Interviewer: The target is a MarR family transcriptional regulator from Limosilactobacillus: MKSKRLPTQDYIGPQIKTLSILIEKKMNAQLVANGINLTGTQISILAFLYDHQKTVTQKEIELKFKISHPTVREIIRRLVALNVVETTTSDQDRRQILLMLSTQGQKFMKENLKIIQDPAKKMESRLRDNIRESDYEIFQQVLHQMINNLQ

The starting antibody Fv, numbered sequentially along each chain, is: VH: EVQLVESGGGLVQPGGSLRLSCAASGFTVSSFYMNWVRQAPGKGLEWVGEIGRSFGDGTTHYAESVKGRFTISRDDSKNSLYLQMNSLKTEDTAVYYCARGNYSLYAYDEEDVYKAPWGQGTTVTVSS VL: DIVMTQTPLSLSVTPGQPASISCKSSQSFKGKSASRFVNWVLQKPGQSPQRLIYENSFRASGVPDRFSGSGSGTDFTLKISRVEAEDVGVYYCMQTALLTTFGQGTKLEIK

Predicted starting complex, target first:
């Protein structure tokens, strides 16, 4: 019986995962270097709450970030412990967790907008390095299609 | 300078449709939460609906009085916000304002936080 | 929906005197920091609305320090320490914690 060999150089999934890990590690290191003791994922959730200008459900976080329910619950517990997020339950559905920035979380976001944006811009510039604009545009189209195929 | 300019108001019969536009300058519409607010003649302000930031977060919410009849959309290439109004009723007669939310991840400038503007409004009259 | 109820609905004030406008919500904003979602808006005669107070207690740019906002739970207050002729208009409280809702408005006039 012969095993069918799959061409591993054609597999995009492991390569996308490797790229995602590298991006996260570099973003986290830049945040720490600027005195921010939060991960890129934590900052992304705080930024989402900041932009929303209202309470947000835990389910909205799960859908927006494509993160599992248990993982989001753990991230939220840590953000509450840091006093940057508050939670409560919905009057209509006690299983529904409502989230908001605390006063301290709101102040943190206002004071650190530049520090949060600059690492993201620097990361985007690094990712584009030595890539033709036309190739990057095609890559973006392909990536969007791959995301849609899995929804 | 931050500006919002509404257009597309007019006179329409009950059951008709109308599309309002809000052209933004001095900021990027896709970077902010955007709102429609209306004011019936001689009445107070009533929130109509909102649209979140573009791409992956363009979620809309509507007041119960307009849900199912009104649709908010955004065209990032034209830096514009839209309100599609269908099945119009006489109760929808109002001045319609677009309004920018207070905050954005991309709004560094403290002046942008202070300049969460309202447009001048556009008048919609629904009458038989 | 959260109903925001303003009192009084009309206010006639002698120039130089204080004014106070109350805004009560139909349910408590849950969460210790939820008062931050309460804002105040002023519409002067013949003008578009403009932001007056945001995050319960911060004045928008260009708003005189005679205006102050405060409150928590269900009870919120806008105070004007010394009313001036330019303060005439309709004052609205509003909340964004859930679907945005406005109070009915309080018309301020000068005696």
């Amino acid at each position: 019986m012969k095993s069918k060999r799959l061409p591993t150089q054609d597999y995009i999934g492991p390569q996308i995962k490797t790229l995602s890990i590298l991006i996260e590690k570099k973003m986290n290191a830049q945040l720490v270097a600027n005195g921010i003791n939060l991960t890129g994922t934590q900052i992304s959730i705080l930024a989402f709450l900041y932009d929303h200008q209202k309470t947000v459900t835990q389910k909205e976080i799960e859908l927006k970030f494509k993160i599992s329910h248990p993982t989001v619950r753990e991230i939220i517990r840590r953000l509450v412990a840091l006093n940057v997020v508050e939670t409560t339950t919905s009057d209509q559905d006690r299983r529904q967790i409502l989230l908001m920035l605390s006063t301290q979380g709101q102040k943190f976001m206002k004071e650190n907008l530049k520090i949060i944006q600059d690492p993201a811009k620097k990361m985007e510039s690094r990712l584009r390095d030595n890539i033709r604009e036309s190739d990057y545009e095609i890559f973006q189209q392909v990536l969007h299609q791959m995301i849609n195929n899995l929804q | 300078e931050v500006q919002l300019v509404e257009s597309g108001g007019g006179l329409v019969q009950p059951g008709g449709s109308l599309r309002l536009s809000c052209a933004a300058s001095g900021f990027t519409v896709s970077s902010f939460y955007m709102n429609w607010v209306r004011q019936a003649p001689g009445k107070g302000l009533e929130w109509v609906g909102e649209i979140g930031r573009s791409f992956g977060d363009g979620t809309t919410h509507y007041a119960e009085s307009v849900k199912g009849r009104f649709t908010i959309s955004r065209d990032d290439s034209k830096n514009s916000l839209y309100l599609q109004m269908n099945s119009l009723k006489t109760e929808d007669t109002a001045v319609y304002y677009c309004a920018r939310g207070n905050y954005s991840l991309y709004a560094y400038d403290e002046e942008d936080v202070y300049k969460a503007p309202w447009g001048q409004g556009t008048t919609v009259t629904v009458s038989s | 929906d959260i109903v925001m109820t303003q009192t009084p609905l009309s206010l006639s004030v002698t120039p130089g005197q204080p004014a106070s406008i109350s805004c009560k919500s139909s349910q408590s904003f849950k969460g210790k920091s939820a008062s931050r979602f309460v804002n105040w808006v002023l519409q002067k005669p013949g003008q578009s609305p403009q932001r007056l107070i945001y995050e319960n207690s911060f004045r928008a740019s260009g708003v005189p320090d005679r205006f102050s906002g405060s409150g928590s739970g269900t009870d919120f207050t806008l105070k004007i320490s010394r009313v001036e002729a330019e303060d005439v208009g309709v004052y609205y409280c509003m909340q964004t914690a859930l679907l945005t809702t406005f109070g009915q408005g309080t018309k301020l006039e000068i005696k």

Designer: All structures and binding outcomes here are computed, not measured.

Interviewer: The first mutant has histidine in place of heavy-chain Asn102, which rests against target Gln53. What happens?

Designer: It is predicted to bind worse. No reliable pose emerges, so the cause is unclear.

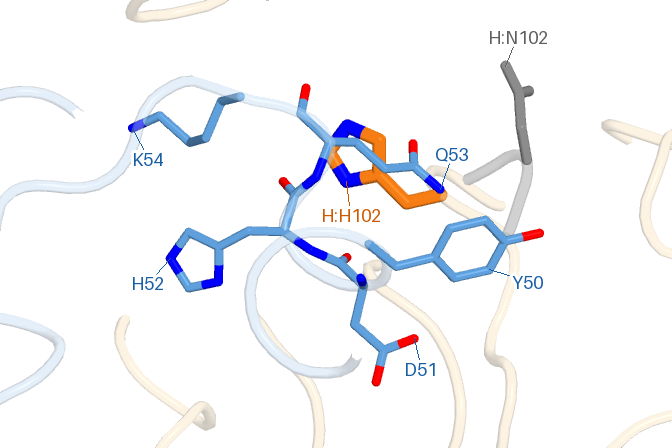
Histidine (orange) in place of heavy-chain Asn102 (gray), overlaid on the earlier pose near target Gln53 (blue). Only one of the repeated predictions is pictured each time, with dashes for its possible hydrogen bonds; only those that persist from model to model count as bonds in the text.

Interviewer: What about serine in place of heavy-chain Arg53, alanine in place of Leu105 and serine in place of Tyr106? On the target, the arginine salt-bridges Asp51, the leucine contacts Ala47, Asp51 and Gln117, and the tyrosine grazes Gln117.

Designer: Predicted binding is far better, and this becomes the template. The smaller side chains touch little, but heavy-chain Asp57 now pairs with target Lys64, and heavy-chain Ala107 meets target Leu113 and Lys114. Shedding bulk may let the loops settle.

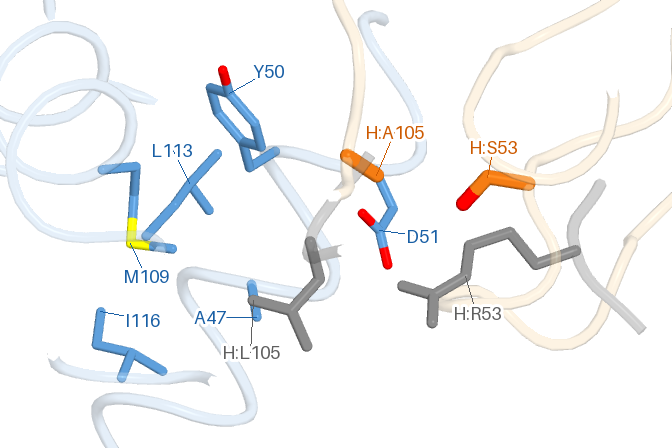
Alanine and serine in place of heavy-chain Leu105 and Arg53, near target Ala47 and Asp51.

Interviewer: And leucine back in place of heavy-chain Ala105, whose backbone hydrogen-bonds to target Gln117?

Designer: Modelled binding is about the same, so alanine stays. Leucine regains target Ala47 while heavy-chain Ala107 loses contacts. The earlier gain therefore probably owes more to the other two edits.

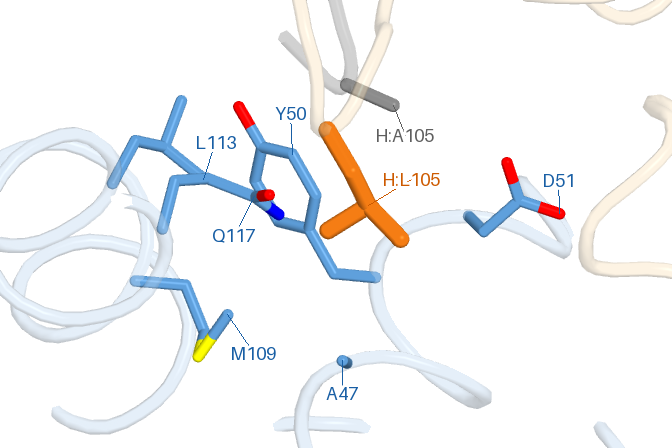
Leucine in place of heavy-chain Ala105, near target Ala47 and Gln117.

Interviewer: Light-chain Arg36 hydrogen-bonds to target Gln106 and the Leu101 backbone. What does tyrosine in its place do?

Designer: That mutant is predicted to bind far worse, with no dependable pose. A rigid ring probably cannot reproduce arginine's flexible reach and hydrogen bonds.

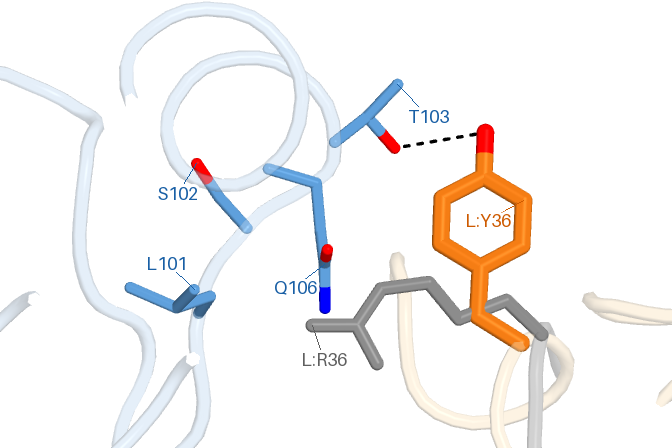
Tyrosine in place of light-chain Arg36, near target Leu101 and Gln106.

Interviewer: Next come glutamine in place of heavy-chain Tyr103, glutamate in place of heavy-chain Tyr108 and asparagine in place of light-chain Lys30. On the target, the first tyrosine contacts Gln53 and Lys110, the second Gln117, Asp118 and Lys121, and the lysine Asp91.

Designer: Predicted binding hardly moves, and the template stands. Glutamine adds hydrogen bonds to target Tyr50 and Gln106, perhaps offsetting contacts lost at the other two positions.

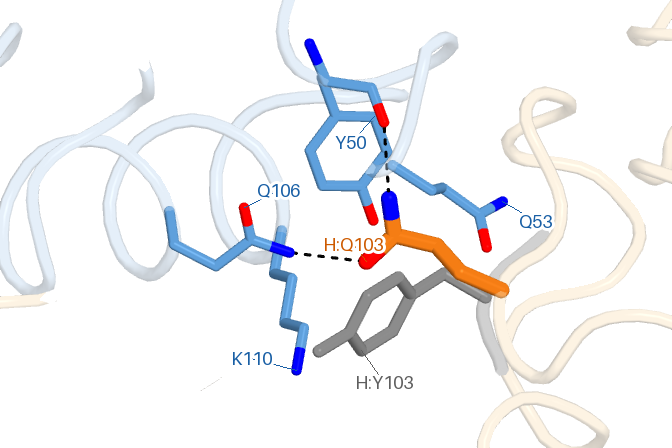
Glutamine in place of heavy-chain Tyr103, near target Tyr50 and Gln106.

Interviewer: Suppose leucine goes in place of that heavy-chain Tyr103, with arginine in place of light-chain Lys32, whose backbone bonds to target Glu86?

Designer: The pair is predicted to bind worse, despite a new salt bridge to Glu86. Leucine lies against target Tyr50, and giving up Gln53 and Lys110 may be the cost.

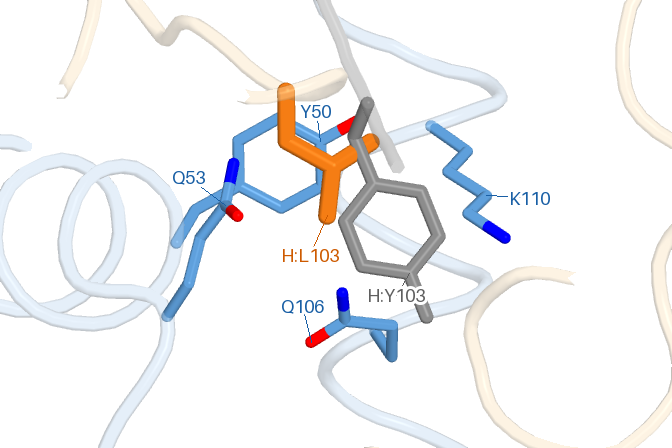
Leucine in place of heavy-chain Tyr103, near target Tyr50 and Gln53.

Interviewer: And tyrosine alone in place of light-chain Lys32, beside target Glu86?

Designer: Computed binding is worse. The backbone bond survives, but light-chain Lys30 loses its bridge to target Asp91, suggesting an indirect effect.

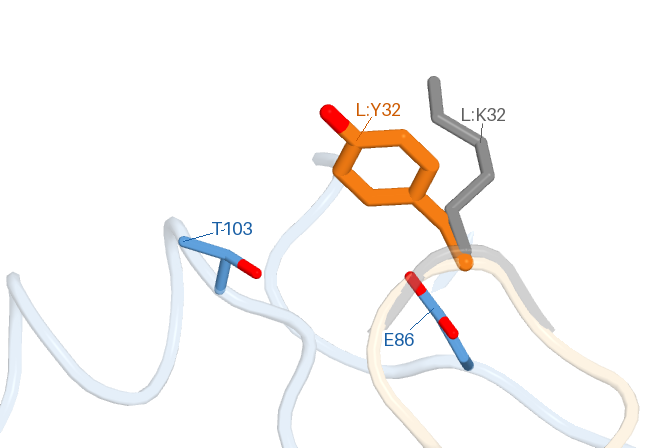
Tyrosine in place of light-chain Lys32, near target Glu86 and Thr103.

Interviewer: Consider isoleucine in place of heavy-chain Tyr33, aspartate in place of light-chain Ser33 and lysine in place of light-chain Arg36. On the target, the tyrosine touches Asp51 and His52, the serine bonds to Glu86 and Thr103, and the arginine to Leu101 and Gln106.

Designer: This is predicted to bind far worse and has no trustworthy pose. Aspartate may repel target Glu86, though any of the edits could contribute.

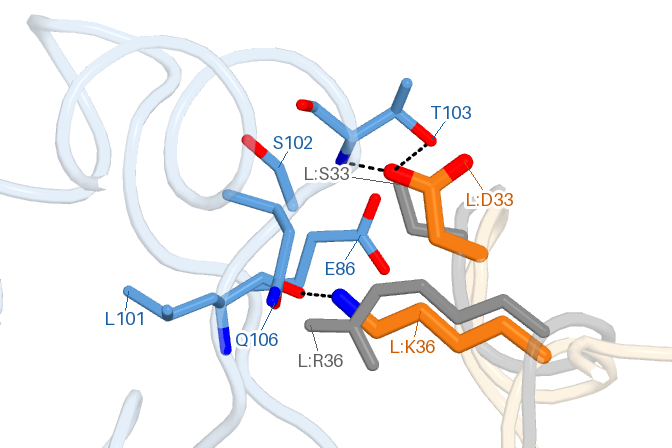
Aspartate and lysine in place of light-chain Ser33 and Arg36, near target Glu86 and Gln106.

Interviewer: How about arginine in place of heavy-chain Phe55, methionine in place of light-chain Glu55 and lysine in place of light-chain Ala97? The originals respectively skim target Asp51 and Gln117, pair with Lys110, and bond through the backbone to Thr55.

Designer: Far worse binding is predicted, and the pose is uncertain. Extra positive charge may suit this lysine-rich surface poorly.

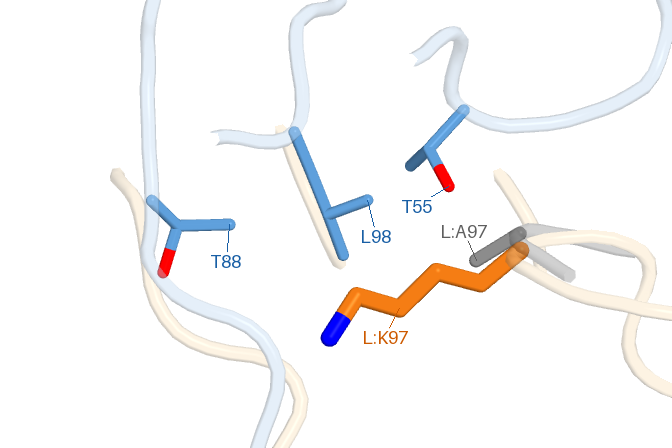
Lysine in place of light-chain Ala97, near target Thr55.

Interviewer: Take glycine in place of heavy-chain Ser53, which brushes target Asp51, and valine in place of heavy-chain Tyr103, against target Gln53 and Lys110.

Designer: That is expected to bind worse. Glycine makes no lasting contact, and valine reaches target Tyr50 and Gln53 but seems too short for Lys110.

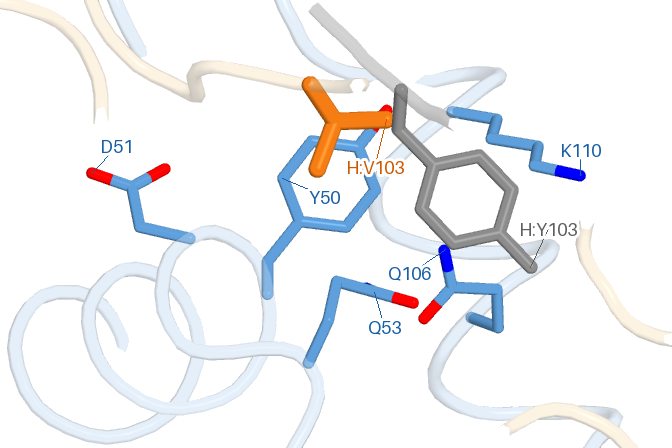
Valine in place of heavy-chain Tyr103, near target Gln53 and Lys110.

Interviewer: What of proline in place of light-chain Lys32 and glutamine in place of light-chain Arg36, the partners of target Glu86, Leu101 and Gln106?

Designer: Modelled binding is worse. The bond to Leu101 remains, but those to Glu86 and Gln106 vanish, plausibly because proline lacks a backbone NH and glutamine is shorter than arginine.

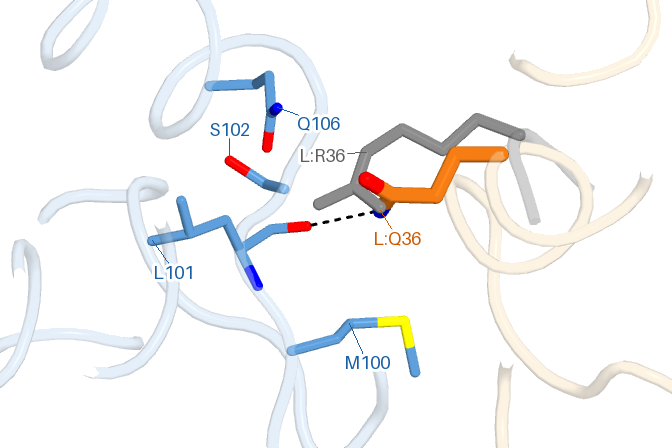
Glutamine in place of light-chain Arg36, near target Leu101 and Gln106.

Interviewer: And glycine in place of light-chain Ala97, bonded to target Thr55, with aspartate in place of light-chain Leu98, which only skims that area?

Designer: Predicted binding is essentially unchanged, so neither is kept. The bonds to Thr55 disappear, and the contacts don't explain why that is tolerated.

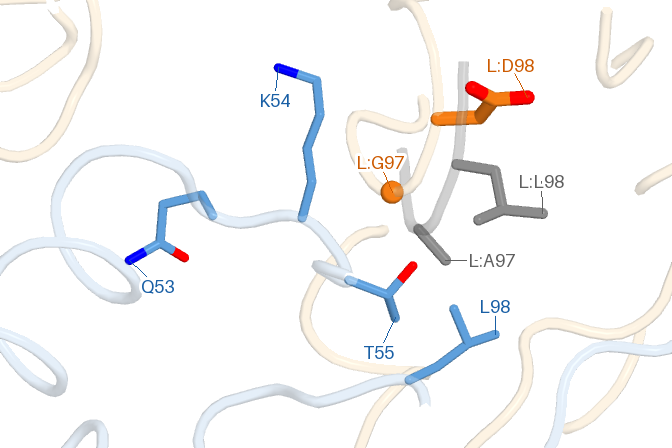
Glycine and aspartate in place of light-chain Ala97 and Leu98, near target Lys54 and Thr55.

Interviewer: Heavy-chain Tyr33 lies against target Asp51 and His52, bonding to the latter's backbone. What about tryptophan in its place?

Designer: It is predicted to bind better and becomes the template. Tryptophan touches both residues and bonds to the Asp51 backbone instead. Its broader ring probably covers this patch more fully.

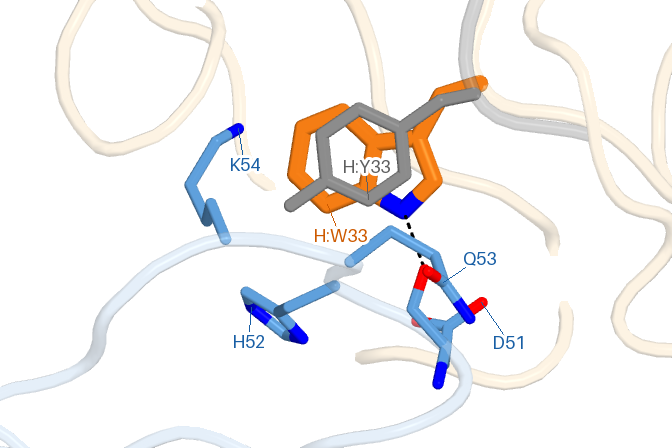
Tryptophan in place of heavy-chain Tyr33, near target Asp51 and His52.

Interviewer: Next is serine in place of heavy-chain Gly56, which grazes target Asp51, with glutamate in place of heavy-chain Tyr108, which contacts target Gln117, Asp118 and Lys121.

Designer: Better binding is predicted, and both join the template. Glutamate salt-bridges target Lys121, serine brushes target Phe48 and Lys64, and heavy-chain Phe55 gains target Ser44 and Phe65. Charge pairing and packing may both help, though this glutamate also appears in an earlier, neutral mutant.

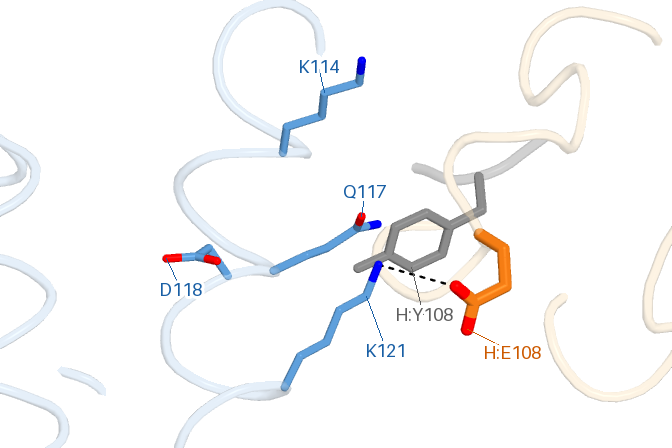
Glutamate in place of heavy-chain Tyr108, near target Asp118 and Lys121.

Interviewer: And asparagine in place of heavy-chain Tyr114, which leans on target Lys110?

Designer: Computed binding stays level, and the template keeps tyrosine. Asparagine has no stable target contact, so that packing seems dispensable.

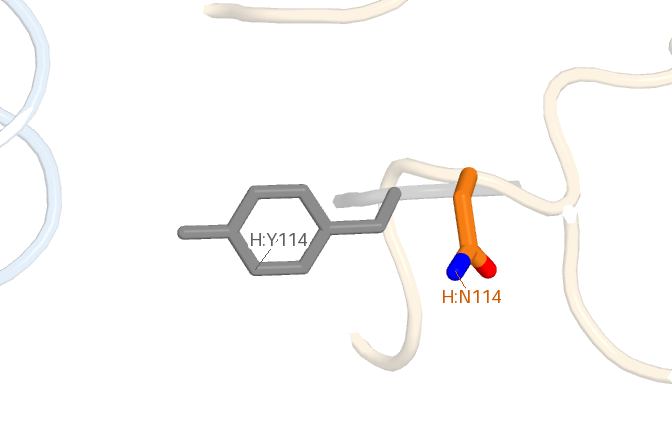
Asparagine in place of heavy-chain Tyr114, with the old binder overlaid on the new pose.

Interviewer: What about asparagine in place of heavy-chain Phe55, tryptophan in place of heavy-chain Ala105 and leucine in place of light-chain Lys30? On the target, the phenylalanine nestles among Ser44, Ala47, Phe48 and Phe65, the alanine contacts Ala47, Asp51 and Gln117, and the lysine pairs with Asp91.

Designer: The mutant is predicted to bind worse. Tryptophan adds contacts with target Leu113, Ile116 and Ala120, and asparagine bonds to target Asp51, but losing the aromatic packing and salt bridge probably outweighs that.

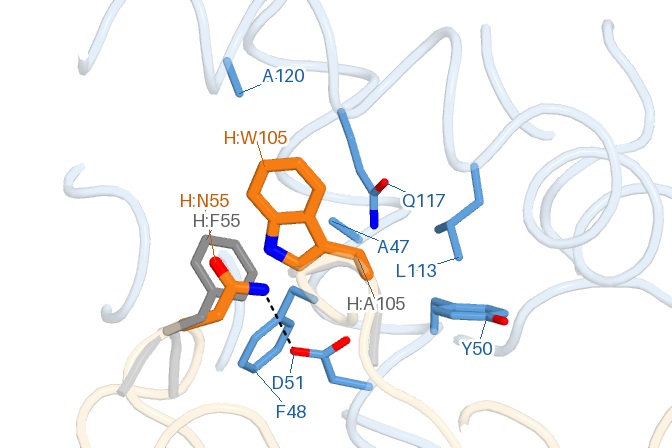
Tryptophan and asparagine in place of heavy-chain Ala105 and Phe55, near target Ala47, Phe48 and Leu113.

Interviewer: Which design ranks highest overall?

Designer: The one carrying heavy-chain Trp33, Ser53, Ser56, Ala105, Ser106 and Glu108, with the light chain unchanged. It is predicted to bind far better than the start: VH: EVQLVESGGGLVQPGGSLRLSCAASGFTVSSFWMNWVRQAPGKGLEWVGEIGSSFSDGTTHYAESVKGRFTISRDDSKNSLYLQMNSLKTEDTAVYYCARGNYSASAEDEEDVYKAPWGQGTTVTVSS VL: DIVMTQTPLSLSVTPGQPASISCKSSQSFKGKSASRFVNWVLQKPGQSPQRLIYENSFRASGVPDRFSGSGSGTDFTLKISRVEAEDVGVYYCMQTALLTTFGQGTKLEIK

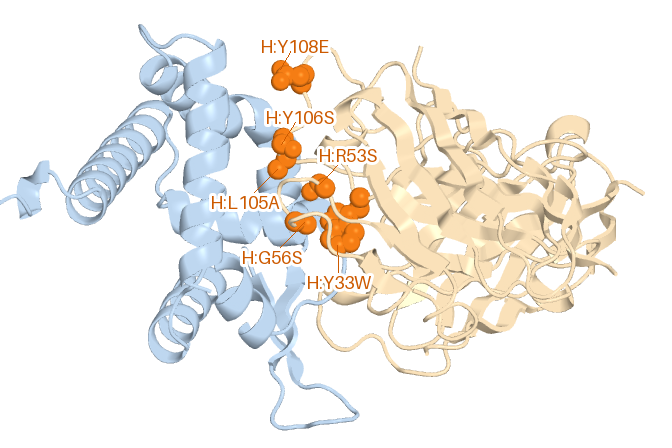
The final complex, target pale blue and binder pale orange, with changed side chains as orange spheres.

Interviewer: What does this target want from a binder?

Designer: The predictions favor heavy-chain aromatics: Trp33 on target Asp51 and His52, Phe55 by target Phe48 and Phe65, and Tyr103 across target Gln53 and Lys110. They also favor small residues at heavy-chain 53 and 106, judged together, and acids at heavy-chain 57 and 108 and light-chain 55 facing target lysines. Light-chain Ser33 and Arg36 supply hydrogen bonds around target Glu86 and Leu101 to Gln106.

They argue against replacing light-chain Arg36 or Lys32, or putting histidine at heavy-chain 102. Less certainly, since those edits come in groups, they disfavor an acid beside target Glu86 and added positive charge near the target's lysines.